The target is a GreA/GreB family elongation factor from Sediminibacterium, possibly a single domain of the protein, and the binder is a 121-residue nanobody (VHH).

Target sequence: MKPLTKQLILLQEDYQLLKNHTRLVADNESIESKSARKLAAELENDPLVLEKHAFPKDVIRIHSEVTLQDLITKKEISFTLVLPGEANVQLKKVSVYAPMGTAVIGYRQGDEFMWEMPSGERAYTILRVNNPD

Starting nanobody: QVQLVESGGGLVQAGGSLRLSCAASGFTSSRFQMRWYRQAPGKEREWVAAITYRSGVTYYADSVKGRFTISRDNAKNTVYLQMNSLKPEDTAVYYCNVLPLGDDGSFNSYWGQGTQVTVSA

Co-folded model of the target and the binder:
């Protein structure tokens, strides 16, 4: 769960895709609707939308390579954030619309967040972000 | 009909200050992000500052951080750029840009015609 005071920073192209997606899912009662409704609320909560030239290199966007660290266990998780058609568990490509994807997009390297998992709330830090050119 | 009206440009000595304004009209909603860009002669247009719909959330290019302040008056749909400690390299045409945050995810932004800022040594 992203903090209410945290400013979401989104690439313009990502904002367009996410708004279109959440609009369609908001009309659907699918099992993924909880994550999509949270993302829709974040998108309505006044995001800072920046063009590519102004976009910080350490902010998570679609196609970012991301490393998270569990704040308690210190275990690291790495993945690439991708579009749903590119998702692949064996290649560590996580869909932006999956729960972890929606939790991290627009966050910055060094940020901490809490996320509700089936096993309970987990605290993470964003250890590294690597963005394509 | 959408219009962006910029004002406040001019000639100023290095170390001086100017305040730019951009009034936006013709929108059906005040839910839009407002930005400033600039373009110096012979250079690419560069982003300078942005402010979200809810006042108090701002973002700046590194080259102006600490010297420029963006603000907005939502009642007037007007964005301001307070430029302090001006340097000759701040000389450029300054453009207002408005991005409506539409429900359909569109990002068709609107541009002003620009206002000249000239900083003399």
């Amino acid at each position: 769960m992203k903090p209410l005071t945290k400013q979401l920073i989104l690439l313009q192209e990502d904002y367009q895709l996410l708004k279109n997606h959440t609009r369609l899912v908001a009309d659907n009662e699918s099992i993924e609707s909880k994550s999509a409704r949270k993302l829709a609320a974040e998108l309505e909560n006044d995001p800072l939308v920046l063009e590519k030239h102004a976009f910080p290199k350490d902010v998570i966007r679609i196609h970012s390579e991301v490393t998270l660290q569990d704040l308690i266990t210190k275990k690291e998780i790495s993945f690439t954030l991708v579009l749903p058609g590119e998702a692949n568990v064996q290649l560590k490509k996580v869909s932006v619309y999956a729960p972890m994807g929606t939790a991290v997009i627009g966050y910055r390297q060094g940020d901490e967040f809490m996320w509700e998992m089936p096993s309970g709330e987990r605290a993470y830090t964003i250890l590294r972000v690597n963005n394509p050119d | 009909q959408v219009q962006l009206v910029e004002s406040g440009g001019g000639l100023v000595q290095a170390g001086g200050s100017l305040r730019l304004s951009c009034a936006a009209s013709g929108f059906t909603s005040s839910r839009f992000q407002m930005r400033w860009y600039r373009q110096a002669p012979g250079k690419e247009r560069e982003w300078v500052a942005a402010i979200t719909y809810r006042s108090g959330v701002t973002y700046y290019a590194d080259s102006v951080k600490g010297r420029f302040t963006i603000s907005r008056d939502n009642a007037k749909n007007t964005v301001y750029l307070q430029m302090n400690s001006l340097k000759p390299e701040d000389t450029a045409v300054y453009y207002c840009n408005v991005l409506p945050l539409g429900d359909d995810g569109s990002f068709n932004s609107y541009w002003g015609q620009g206002t000249q800022v000239t900083v003399s040594a």

The site combines a helical face of the target (Q12, Y15, Q16, K19, R23), a stretch around Q7 and I9, and the segment from D46 to P56, which includes the strand L48–L50. Nanobody numbering is sequential along the chain. Every structure here is a prediction, and every statement about binding is drawn from those predictions without measurement.

In the starting design, CDR2 lies against target D46 and L48, CDR3 reaches the helix, and binder R35 and Y37 engage target E51. Mutations are all in the binder, and each mutant is built on and compared with the reference, the best design up to that point.

With Y53R in CDR2 and G102P and G105A in CDR3, predicted binding is reduced. Y53 originally rests against target D46, and both glycines skim the helix. The mutant cannot be placed reliably, so its contacts are unknown. Replacing the glycines may restrict the shapes CDR3 can adopt.

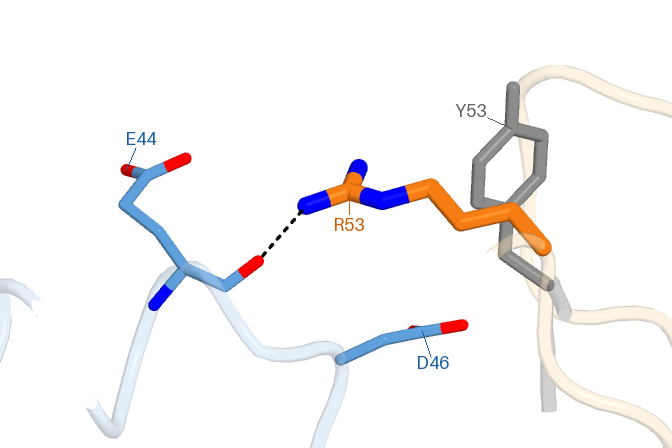
Y53R near target E44 and D46, with the old side chain in gray, the new one in orange and target residues in blue. Here and below, any dashes link polar atoms that lie close in one sampled model; the text goes by what most predictions agree on, which may be fewer bonds.

The CDR2 mutations T52N, Y53K and S55G improve predicted binding. N52 keeps the threonine's hydrogen bond to target D46 and adds one to that residue's backbone, plausibly because its amide offers more bonding options. K53 retains the backbone bond made by Y53, and position 55 has no stable contact either way. This mutant becomes the reference.

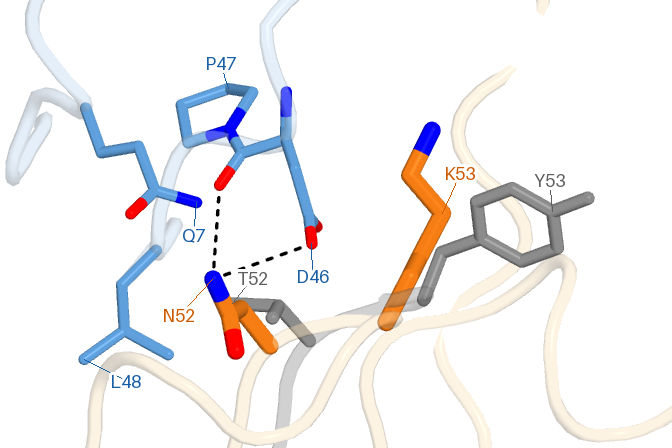
T52N and Y53K with target Q7, D46, P47 and L48.

Combining R35L (CDR1), Y59K (CDR2) and F107Y (CDR3) is predicted to be damaging. L35 cannot form the arginine's salt bridge to target E51. K59 trades contact with target L50 and P56 for I9 and brings a positive charge near target R108, while Y107 retains only Q16 from the phenylalanine's patch. Any of these changes could contribute.

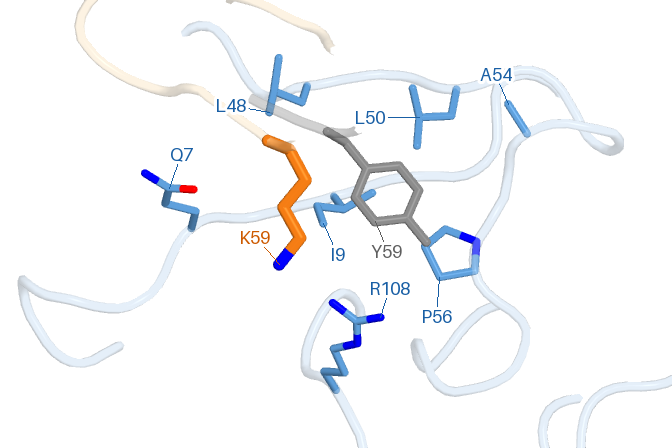
Y59K with target I9, L50, P56 and R108.

Predicted affinity decreases with R35H, R54D and D104H, one in each CDR. The bridge to target E51 is again lost, and D54 replaces a salt bridge to target D46 with a probably repulsive pairing of acids. Position 104 loses only a marginal helix contact. The nanobody shifts, and N52 no longer bonds to the D46 backbone.

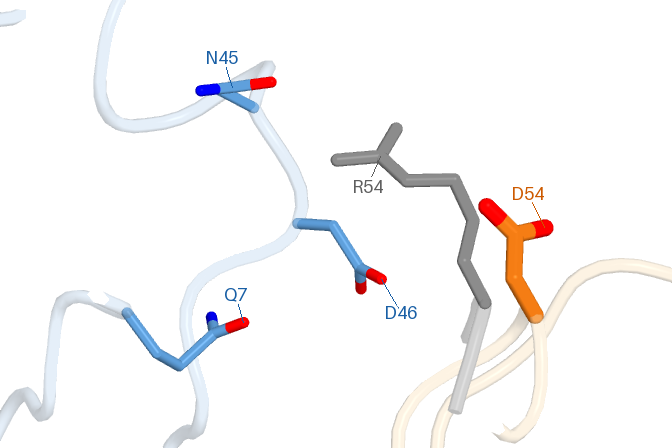
R54D with target Q7, N45 and D46.

T58R in CDR2 leaves predicted binding unchanged. The threonine only grazes target L48 and the arginine finds no lasting partner, suggesting that this side chain lies outside the interface.

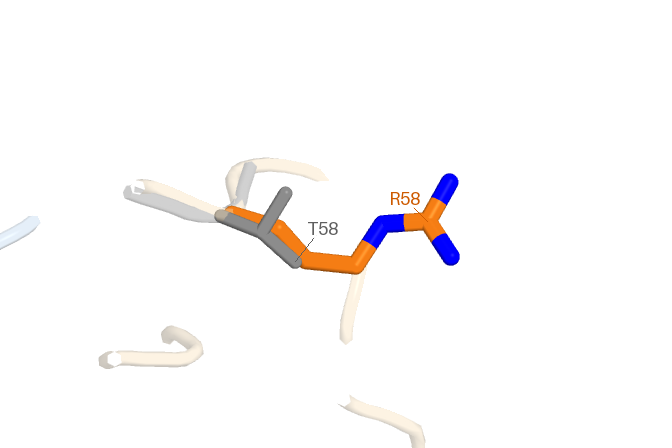
T58R, with no target residue near enough to be drawn.

V57L in CDR2 is predicted to be advantageous. Both residues sit against target Q7 and L48, so the gain involves no new partner. The longer leucine may fill the space between them more closely. It is carried into the reference.

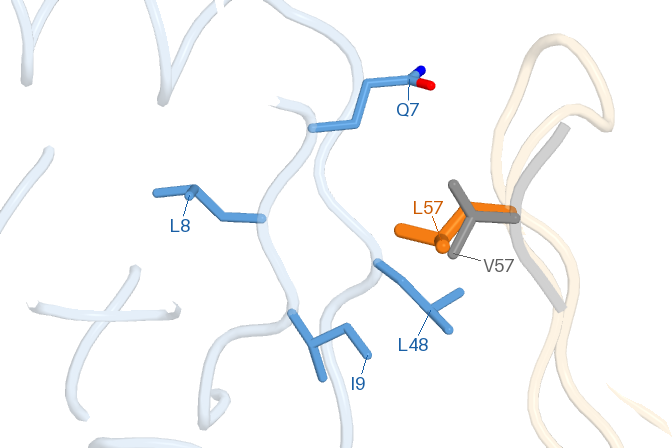
V57L with target Q7, L8, I9 and L48.

Y59F in CDR2 lowers predicted affinity. Phenylalanine covers target L50 and P56 just as tyrosine does, and the contacts do not explain why removing the hydroxyl is costly.

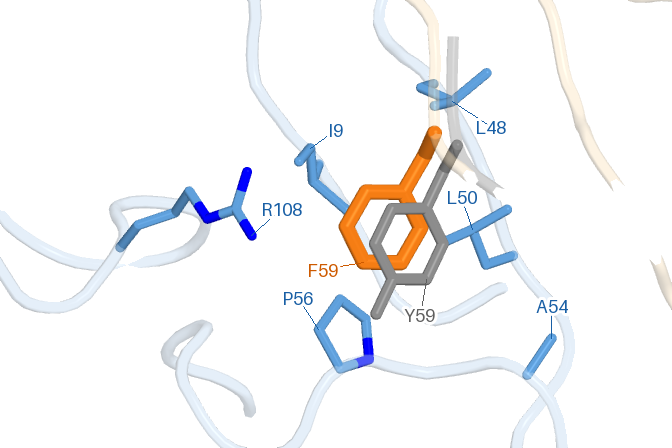
Y59F with target L50, P56 and R108.

Y59Q, together with L101E and F107Y in CDR3, is predicted to be tolerated. Q59 stays on target L50 and P56 and adds a hydrogen bond to target R108. E101 largely gives up the leucine's contact with target Y15 and V49, and Y107 disengages from the helix. The gains and losses may offset each other.

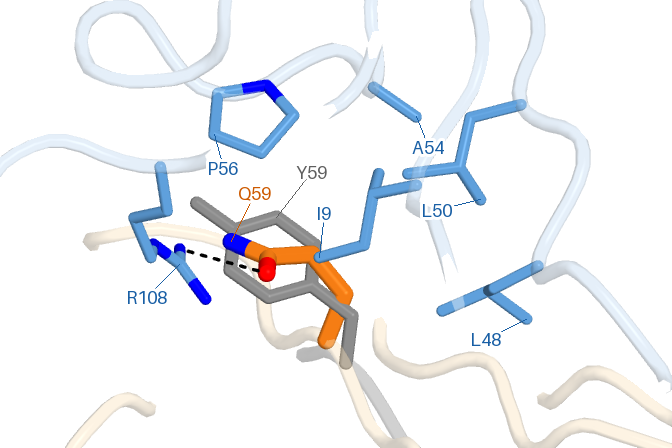
Y59Q with target L50, P56 and R108.

For K53R, L99D and F107T, predicted binding is unchanged. R53 adds a salt bridge to target D46, while CDR3 position 99 remains peripheral, near target Q12. T107 loses the helix, although binder L101 now meets target Q12 and binder D103 bonds to target Y15. Other parts of CDR3 may thus compensate for the missing ring.

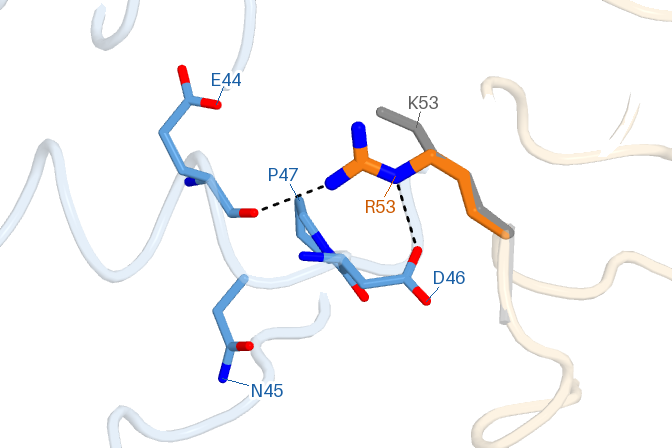
K53R with target E44, N45, D46 and P47.

Q33K in CDR1, with L99N and F107H, sharply reduces predicted binding. In the reference, Q33 lies across target L48 and V49 and hydrogen-bonds to the V49 backbone. The mutant yields no dependable complex. Since positions 99 and 107 have already accepted polar residues, suspicion falls on placing a charged lysine against this hydrophobic strand.

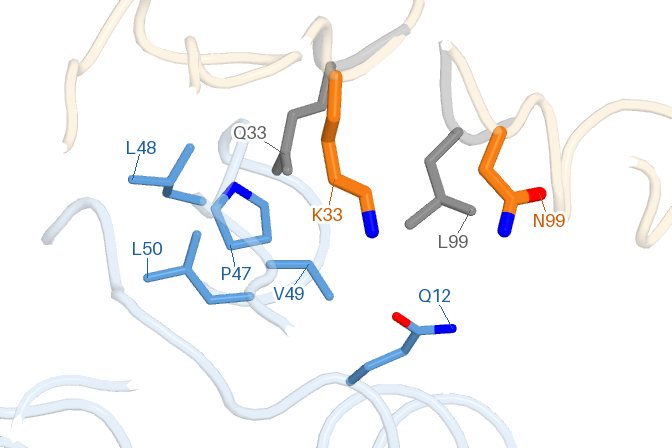
Q33K and L99N, overlaid on the reference pose, with target Q12, L48 and V49.

Q33M with the CDR2 mutation I51L is predicted to be severely damaging. Again, no binding mode is well defined. I51 makes only slight contact with target L48, whereas methionine at 33 lacks the amide suited to bonding with the target V49 backbone. Both results point toward Q33, though neither isolates it.

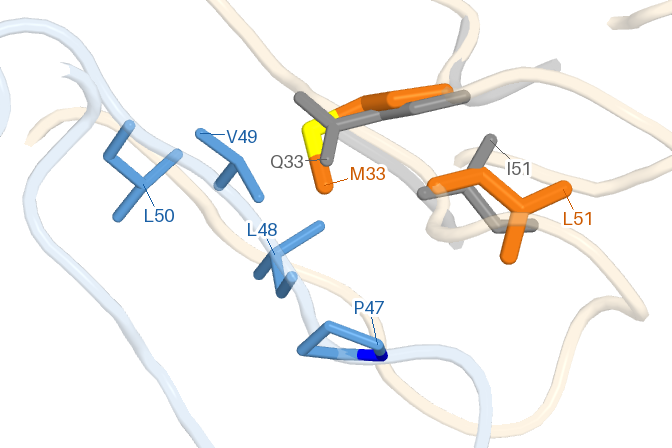
Q33M and I51L, overlaid on the reference pose, with target P47, L48, V49 and L50.

Predicted affinity falls with N52T and K53R in CDR2. T52 still bonds to target D46 and touches target L48, but loses the bond to the D46 backbone. R53 gains a salt bridge to D46 as binder R54 loses its own. Because K53R was tolerated in another combination, losing the asparagine is the likelier cause.

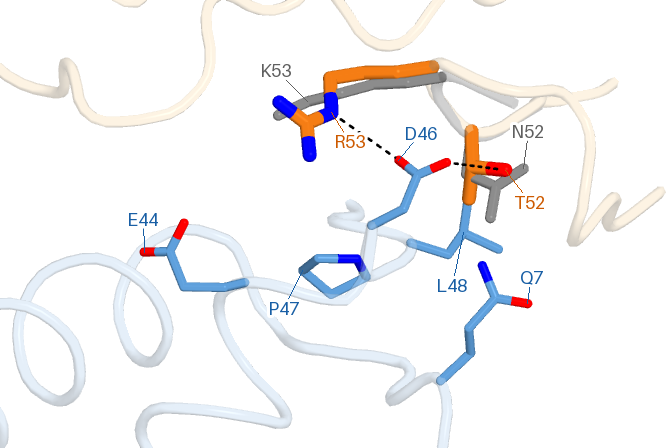
N52T and K53R with target D46, P47 and L48.

The CDR2 pair L57M and T58M has no clear effect on predicted binding. M57 keeps target Q7 and L48 and extends to I9, while position 58 stays at the margin. Methionine appears to be an adequate hydrophobic substitute for leucine here.

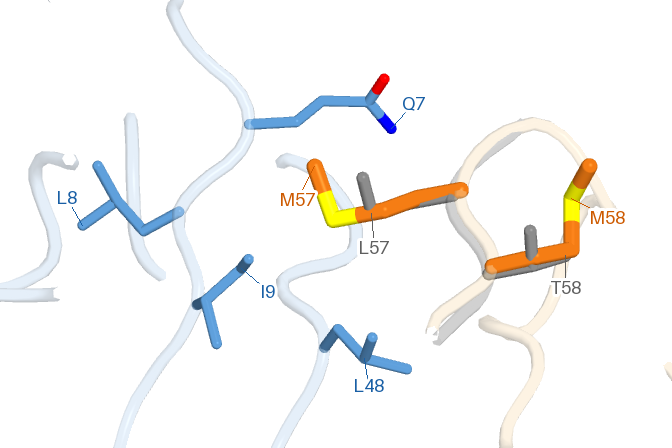
L57M and T58M with target Q7, I9 and L48.

With K53Y, G56S and Y59V in CDR2, predicted affinity increases. Y53 keeps the backbone bond to target D46, and S56 supplies a hydrogen bond to target Q7 that glycine lacked. V59 contacts target L48 as well as L50 and P56, so a compact branched side chain may suit this nonpolar patch. The gain comes despite loss of the salt bridge between binder R35 and target E51. This mutant is the new reference.

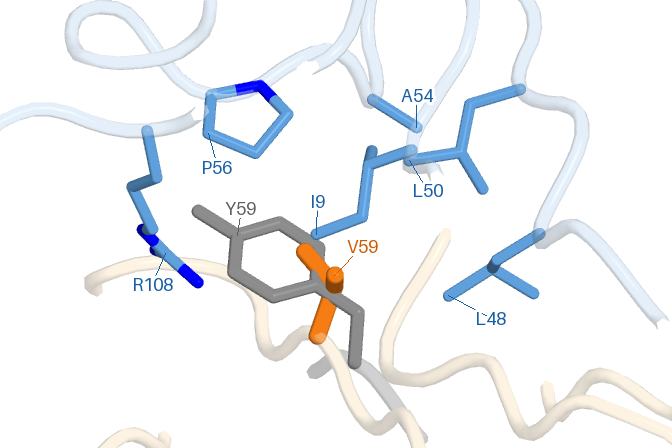
Y59V with target L48, L50 and P56.

Y53L and S56A, both in CDR2, are predicted to be tolerated. L53 preserves the bond to target D46, as expected for a main-chain interaction. A56 loses the hydrogen bond to target Q7 without evident cost, which hints that V59 mattered more in the preceding gain.

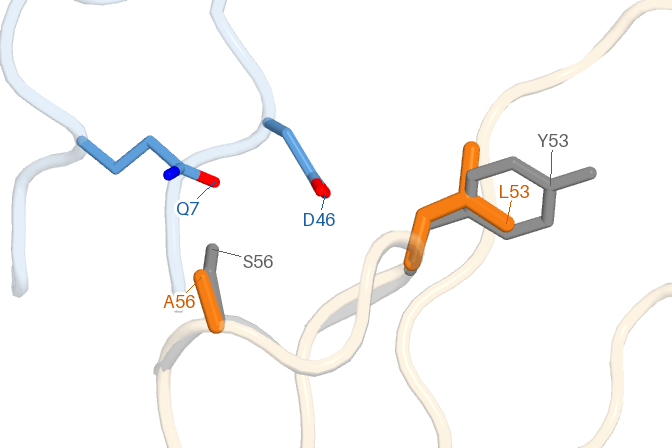
Y53L and S56A with target Q7 and D46.

Predicted binding holds steady with I51A, Y53R and F107Y. Position 51 remains marginal to target L48, and R53 keeps the backbone bond while leaning on target D46. In CDR3, Y107 retains target Q12 and V49 but releases Y15 and Q16. The tolerance of R53 suggests that the CDR3 glycine mutations drove the first mutant's decline.

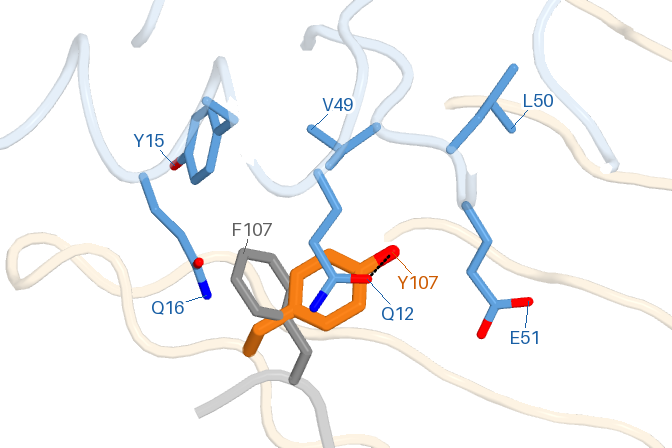
F107Y with target Q12, Y15, Q16 and V49.

R31M in CDR1, paired with S56A, leaves predicted affinity about the same. Position 31 exchanges a faint contact with target E44 for packing against target D46. As A56 gives up its hydrogen bond to target Q7, binder N52 forms one, possibly compensating.

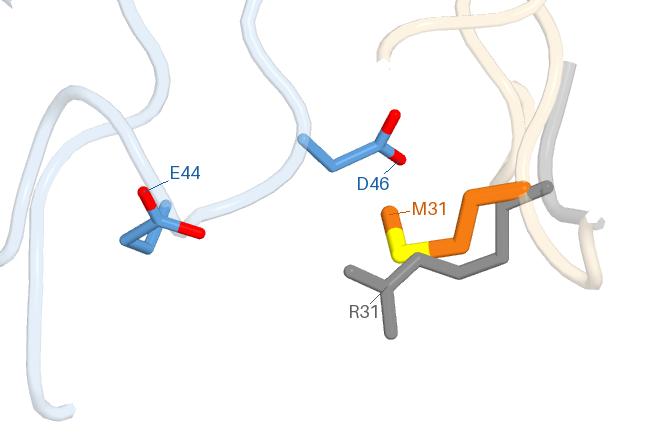
R31M with target E44 and D46.

R54M in CDR2 and F107L in CDR3 together improve predicted binding. M54 loses the arginine's salt bridge to target D46 and its hydrogen bonds to target N45, but keeps the packing and backbone bond at D46. L107 covers the same target Q12, Y15, Q16 and V49 as phenylalanine, and binder Q33 regains packing against V49. A better nonpolar fit is plausible, but the contacts do not show which mutation is responsible. Both are kept.

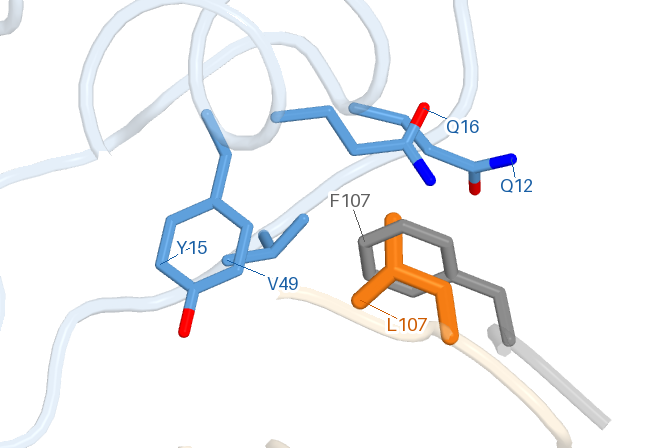
F107L with target Q12, Y15, Q16 and V49.

This last mutant is the best design overall, with a confidently modelled interface and predicted binding far above that of the start. It carries T52N, R54M, S55G, G56S, V57L, Y59V and F107L, with position 53 back at tyrosine.

Final nanobody: QVQLVESGGGLVQAGGSLRLSCAASGFTSSRFQMRWYRQAPGKEREWVAAINYMGSLTVYADSVKGRFTISRDNAKNTVYLQMNSLKPEDTAVYYCNVLPLGDDGSLNSYWGQGTQVTVSA

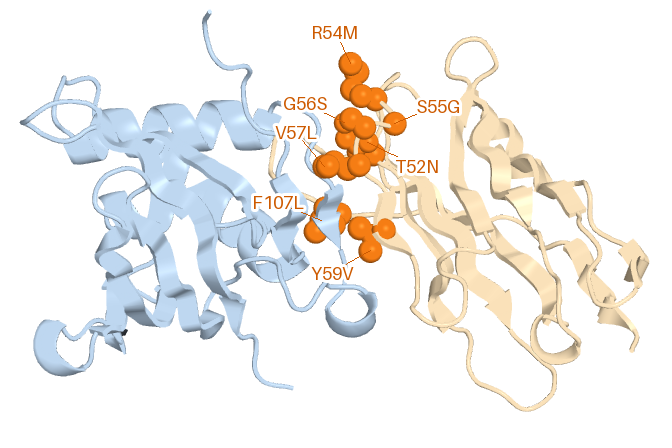
The final complex, with the target in pale blue, the binder in pale orange and side chains that differ from the start as orange spheres.

For this target, the predictions favor a binder that hydrogen-bonds to the backbone around D46–V49 and covers the neighbouring nonpolar surface. On the binder, this means glutamine at 33 for target V49 and asparagine at 52 for target D46, supported by the main chain of 53 and 54. Leucine or methionine suits 57, against target Q7 and L48. The best design also places valine at 59 over target L48, L50 and P56, methionine at 54, and leucine at 107 against the helix, although each arrived with other mutations. Framework Y37 and W47, never varied, meet target E51 and A54.

Binder positions 53 and 58 accept varied side chains, and salt bridges to target D46 or E51 appear dispensable. The predictions argue against phenylalanine at 59 and, less directly, against replacing Q33, N52, R35 or the CDR3 glycines, or placing an acid beside target D46 or a positive charge beside target R108.